# Side-chain replacements in a minibinder against HD_1373

The target was the YcgL domain-containing protein HD_1373 from Pasteurellaceae.

Target sequence: MYIVMNSNFCAIYKSMSKEGMFLYIAQRDKFNAVPEQLLQMFGKPQFVMLFNLAGEKPLKQVNNQDVLLAIKTQGFFLQISPPAENLLKQFLIQKGEKK

Starting binder sequence: SEAFERVKELLDKLDKAFKERASAQKLAQIVLRMIAIVRDKGALSKEERRYIVRRLREILRKYQPESEDWEIVKELILSLIRKLESN

Predicted complex (target, then binder):
């Protein structure tokens, strides 16, 4: 069976050592385009999700097209977000009602 | 060299971005571009590398990026300095 890769998907990873850091790459578990110095600082990546950058759902903290362009031109996109409290609220709102 | 001139331009952009209180996102992007250029061992002479290290240390001293938002940028700059100082 031949699987056609969708170039508009990305794999999103969270840093366990640096709160608010997320790394976007073109294919799950393929980190070869990410600078070694960045990976050392990022620590062990924790997989979060696959995301369709060409879909109708927008990312909350970054622009879908900016992420897509970065992946196409350099192979990754690094997100550095506000303090973890604010980031957690954004994820929770996206998944459902905040309580 | 051509690599050196590009890194000098990025150093000026980094200084300006810090002065303007740019986001950690934008600052990190500039530093990552410098890291990519420096990765090629033959691109910069010893003297050019020392100049870049001096400029980077001056930027760190001038702006003292101590906020949590800028800690990542500080670590990237320190990583670049270590790379430049190793032969």

All structures and effects were computed rather than measured, each effect resting on how a structure prediction model scored the interface.

## Helices 2 and 4 against the target

The replacement Q25→A, in binder helix 2, was predicted to weaken binding. The glutamine had hydrogen-bonded to the backbone of target strand residues L78 and I80. A methyl side chain cannot make such bonds, which may be why this design could not be placed reliably on the target. The starting sequence remained the working design.

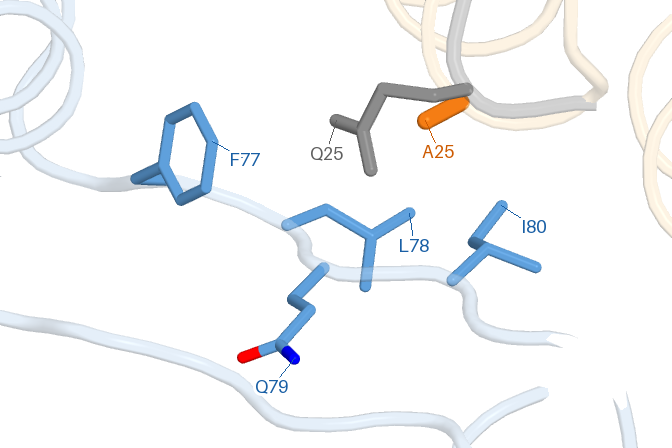
Binder Q25→A beside target F77, L78, Q79 and I80, with the old side chain in gray, the new one in orange and target residues in blue. These views use one predicted model apiece and draw its polar contacts as dashes; the discussion ignores those that don't recur across predictions.

In binder helix 4, S79→H left the score essentially unchanged and was not kept. Histidine preserved the serine's contact with target Q37 and also reached P35. Elsewhere, binder L32 lost contact with target L38, and the salt bridge to target K18 passed from binder E75 to E71, so gains and losses may have cancelled.

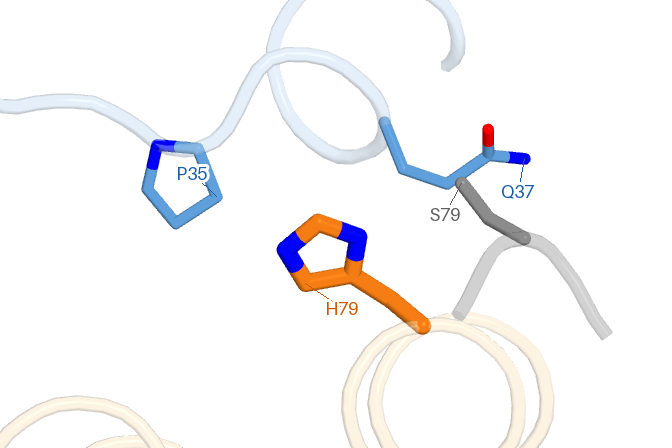
Binder S79→H with target P35 and Q37.

A design with S79→T came out level with the working design and was set aside. Threonine lay against target Q37 as serine had. The K18 salt bridge again moved to binder E71, and binder L32 again left target L38, while binder R39 gained a hydrogen bond to the backbone of target A33.

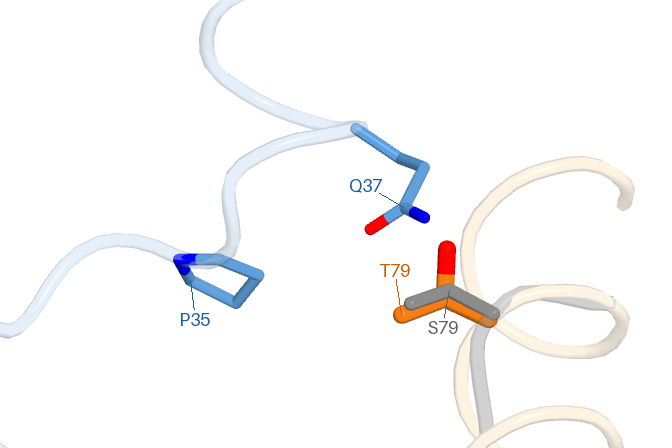
Binder S79→T near target P35 and Q37, with the old binder superposed on the new pose.

The helix 4 replacement I72→E made no appreciable difference to predicted binding and was not adopted. Isoleucine had touched target M21, M41 and I80, whereas glutamate retained only the methionines. A new hydrogen bond from binder D69 to target N86 may have offset the lost nonpolar contact.

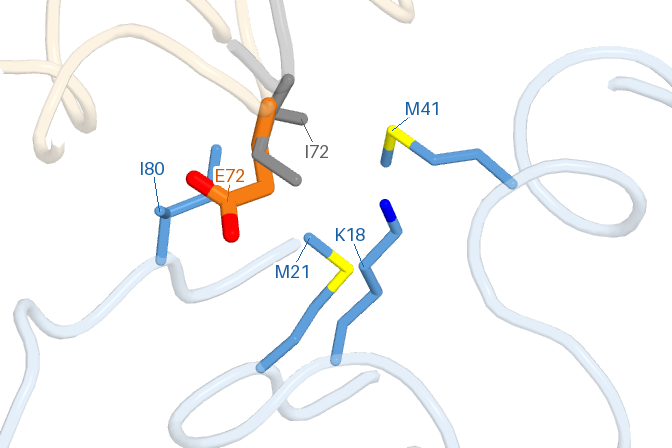
Binder I72→E among target K18, M21, M41 and I80.

With Q25→W, the modelled interface deteriorated sharply. No dependable bound arrangement emerged in place of the one in which glutamine bonded to the backbone of target L78 and I80. The bulky indole probably could not reproduce the amide's ability to both donate and accept hydrogen bonds at a strand edge.

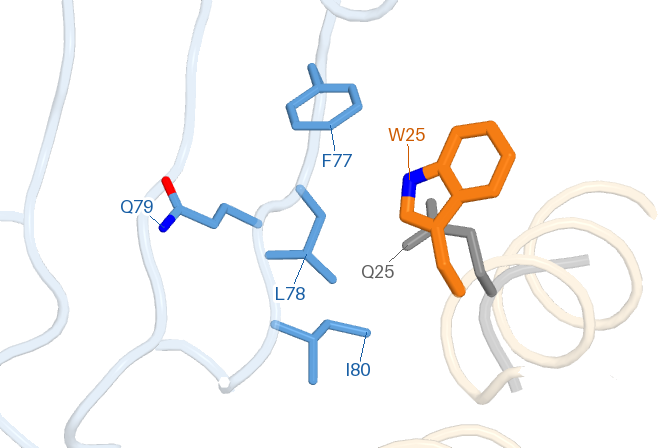
Binder Q25→W alongside target F77, L78, Q79 and I80.

Shortening a helix 4 side chain by E75→D was neutral in the prediction, and glutamate was retained. Aspartate kept both the salt bridge to target K18 and the contact with M41, suggesting some latitude in side-chain length.

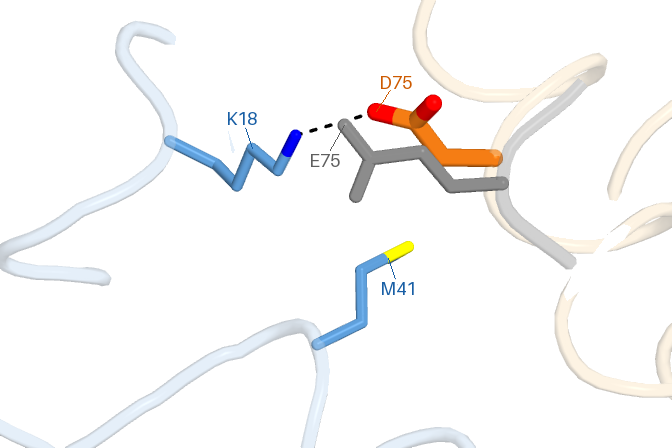
Binder E75→D with target K18 and M41.

The design carrying L32→W in helix 2 was inferior by the score. Leucine had rested against target helix residue L38, but the tryptophan design had no well-defined position on the target. This nonpolar site plausibly lacked room for a large, rigid ring system.

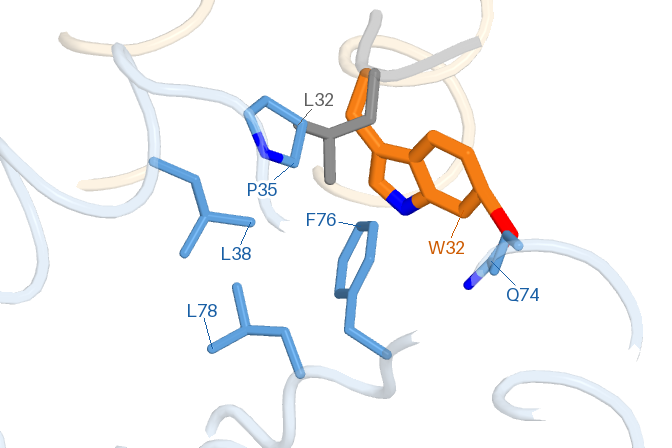
Binder L32→W amid target P35, L38, Q74, F76 and L78.

The charge reversal E75→K scored on a par with the working design and was not carried forward. Lysine gave up the salt bridge to target K18 while still lying against M41. In this background, the ion pair appeared dispensable.

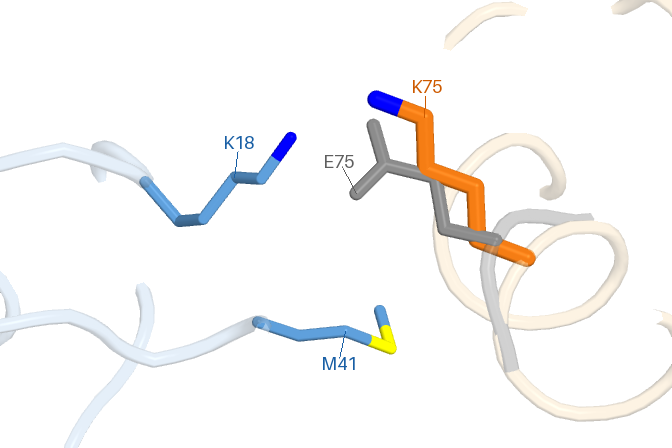
Binder E75→K next to target K18 and M41.

V38→A, in binder helix 2, had little effect on the modelled interface and was not retained. Neither valine nor alanine made a persistent contact with the target, consistent with a position outside the binding surface.

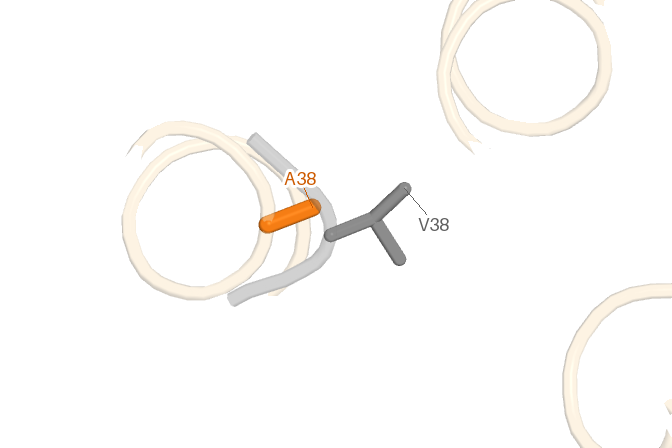
Binder V38→A, with no target residue near enough to be drawn.

## Helix 4 and the target surface around Q37 and M41

I72→P was predicted to strengthen binding greatly, and this sequence became the working design. Proline touched target M21, M41 and I80 just as isoleucine had, so the contacts did not explain the gain. Proline restricts the backbone and is often tolerated near the beginning of a helix. It may have steadied this part of helix 4 in a way that neither isoleucine nor glutamate could.

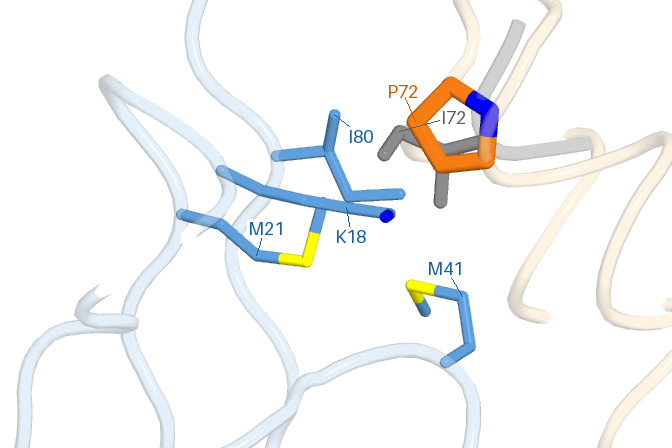
Binder I72→P among target K18, M21, M41 and I80.

Farther along helix 4, K83→Q came out behind the new working design. Both lysine and glutamine only grazed target Q37, leaving no evident structural explanation. Loss of the positive charge may have acted indirectly.

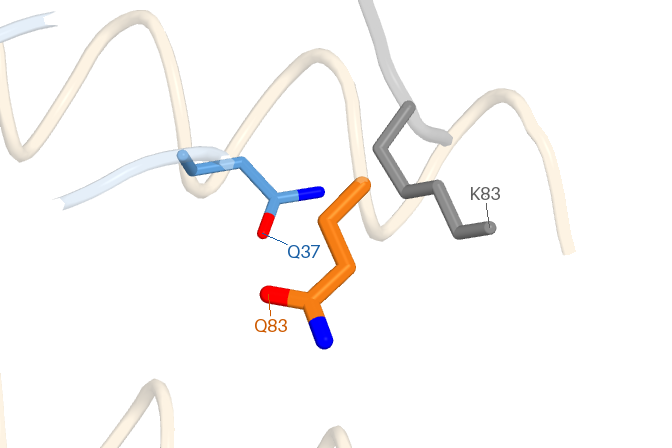
Binder K83→Q near target Q37.

The modelled interface deteriorated with E75→I. Isoleucine maintained the contact with target M41 but could not form the salt bridge to K18. Since lysine had earlier lost that bridge without penalty, either the position preferred a charged side chain of any sign, or the bridge mattered more once binder P72 was present.

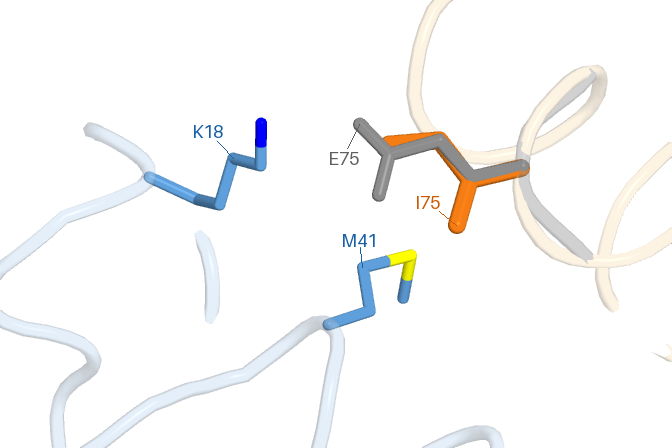
Binder E75→I with target K18 and M41, the old binder overlaid on the new pose.

L76→Q, also in helix 4, was far inferior by the score. Leucine had made a hydrophobic contact with target M41, and with glutamine the binder's placement became uncertain. Burying a polar amide against methionine, without a good hydrogen-bond partner, would be expected to be costly.

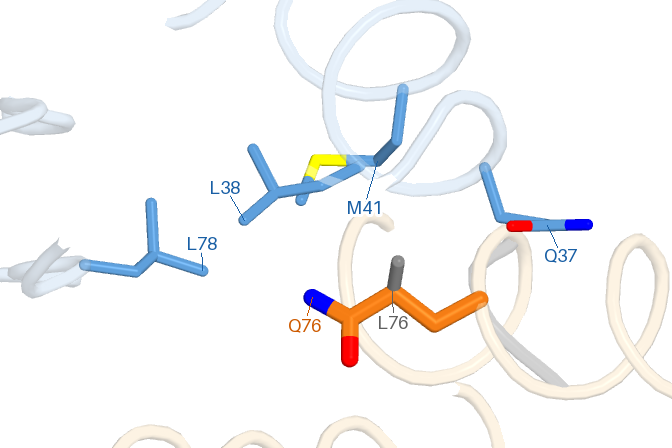
Binder L76→Q near target Q37, L38, M41 and L78, with the variant superposed on the earlier design's pose.

## The target strand and nearby loops

Back in helix 2, Q25→R was predicted to weaken binding substantially. Glutamine had bonded to the backbone of target L78 and I80 and leaned on Q79, whereas arginine lay against F77 instead. Binder L32 also lost contact with target L78, and binder I35 with target P35. Together with the alanine and tryptophan results, this suggested that the glutamine amide held helix 2 in register with the strand.

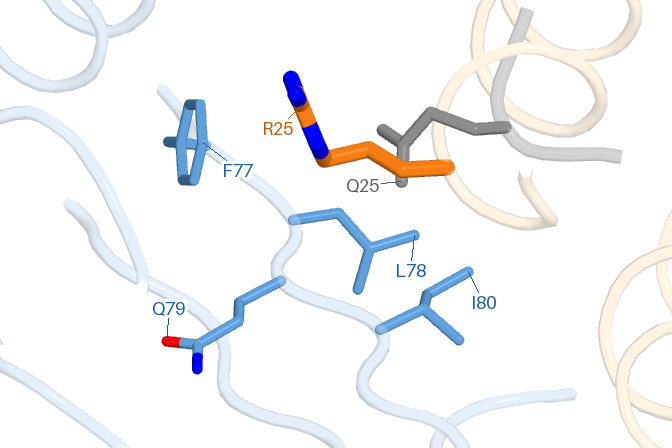
Binder Q25→R beside target F77, L78, Q79 and I80.

The E75→M design fell behind in the prediction. Methionine touched both target K18 and M41, but nonpolar contact took the place of the salt bridge. As with isoleucine, a hydrophobic side chain seemed a poor substitute for a charged one here, and E75 stayed.

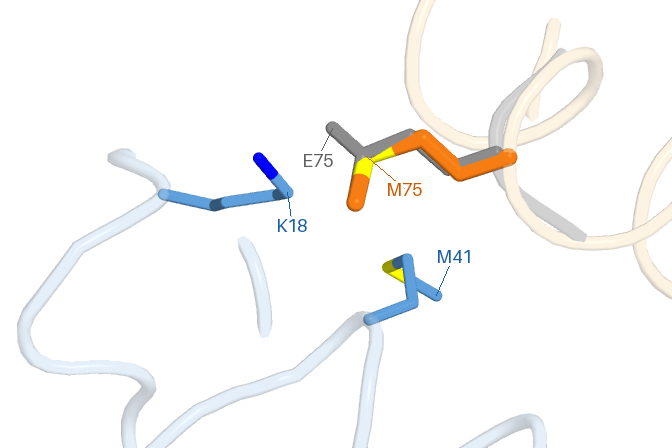
Binder E75→M with target K18 and M41.

The modelled interface improved with A36→L, which joined P72 in the working design. Alanine at this helix 2 position had made no lasting contact, while leucine reached target Q74 and F76. The longer side chain probably extended the hydrophobic interface onto the phenylalanine, one helical turn from binder L32.

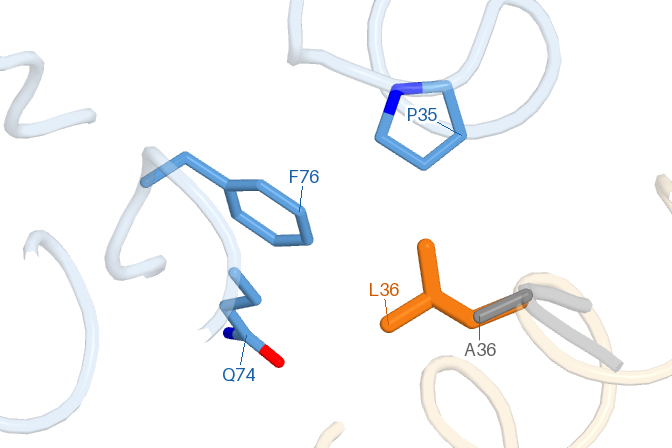
Binder A36→L facing target P35, Q74 and F76.

## Helix 4 and the adjoining loop

S79→G came out ahead and was incorporated into the working design. In this background, serine had rested on target Q37 and hydrogen-bonded to Q40. Glycine lost that bond and only brushed Q37, but binder L76 gained a contact with target L38. Removing the side chain may have let helix 4 settle closer, an option not offered by the larger histidine and threonine tried in the starting sequence.

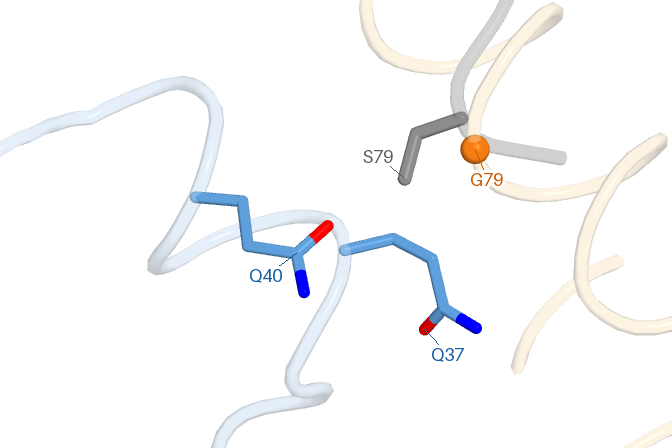
Binder S79→G opposite target Q37 and Q40.

At the binder's C-terminus, N87→M left predicted binding about the same and was not adopted. This loop position engaged the target consistently neither as asparagine nor as methionine, so the added nonpolar surface apparently found no partner.

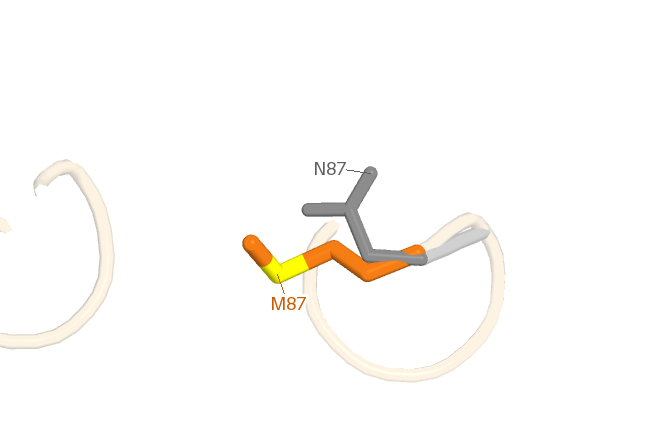
Binder N87→M, with the old binder overlaid on the new pose and no target residue close enough to show.

The helix 4 replacement W70→Y was roughly equivalent by the score, and tryptophan was kept. Neither aromatic side chain held a stable contact with the target, in keeping with the lack of effect.

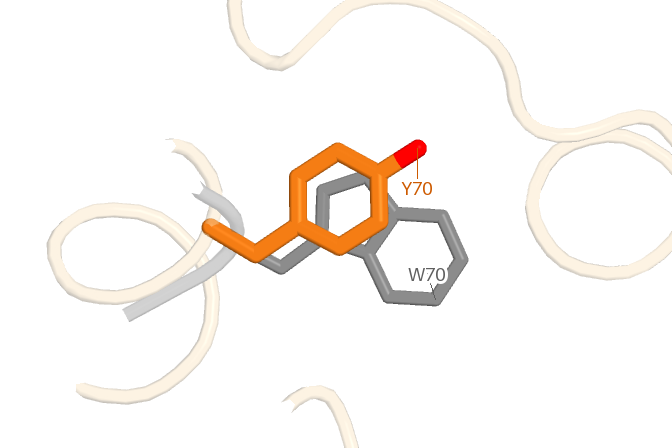
Binder W70→Y, with no target residue within drawing range.

## The interface as a whole

The best design combined I72→P, A36→L and S79→G. It was far superior to the starting design by the score, and its interface was predicted with confidence.

Final binder sequence: SEAFERVKELLDKLDKAFKERASAQKLAQIVLRMILIVRDKGALSKEERRYIVRRLREILRKYQPESEDWEPVKELILGLIRKLESN

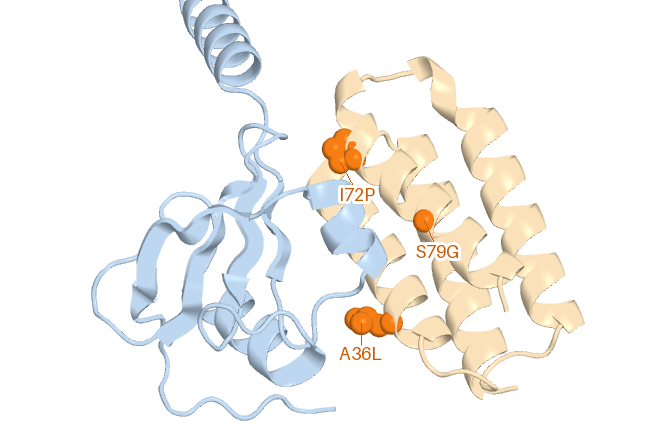
The whole final complex, with the target in pale blue, the binder in pale orange and side chains that differ from the start as orange spheres.

On binder helix 2, the predictions favored glutamine at position 25, hydrogen-bonded to the backbone of target L78 and I80, within a row of aliphatic side chains. In that row, binder A24 met target I80, L32 met target L38, F76 and L78, I35 met target P35 and Q37, and L36 met target Q74 and F76. Added bulk helped where alanine fell short of the target at position 36, but not where leucine already reached it at position 32.

On binder helix 4, they favored proline at position 72, which in the final complex lay against target K18, M21 and M41, and leucine at position 76 against target L38 and M41. Glycine was preferred at position 79, even at the cost of a hydrogen bond, as was a charged residue at position 75, where glutamate paired with target K18. Hydrogen bonds from binder R39 to the backbone of target A33 and from binder D69 to target N86 completed the modelled interface, although neither position was varied.

The replacements to avoid, by these predictions, were those that removed the binder's Q25 amide, put tryptophan at position 32, made position 76 polar or position 75 hydrophobic, or exchanged K83 for glutamine.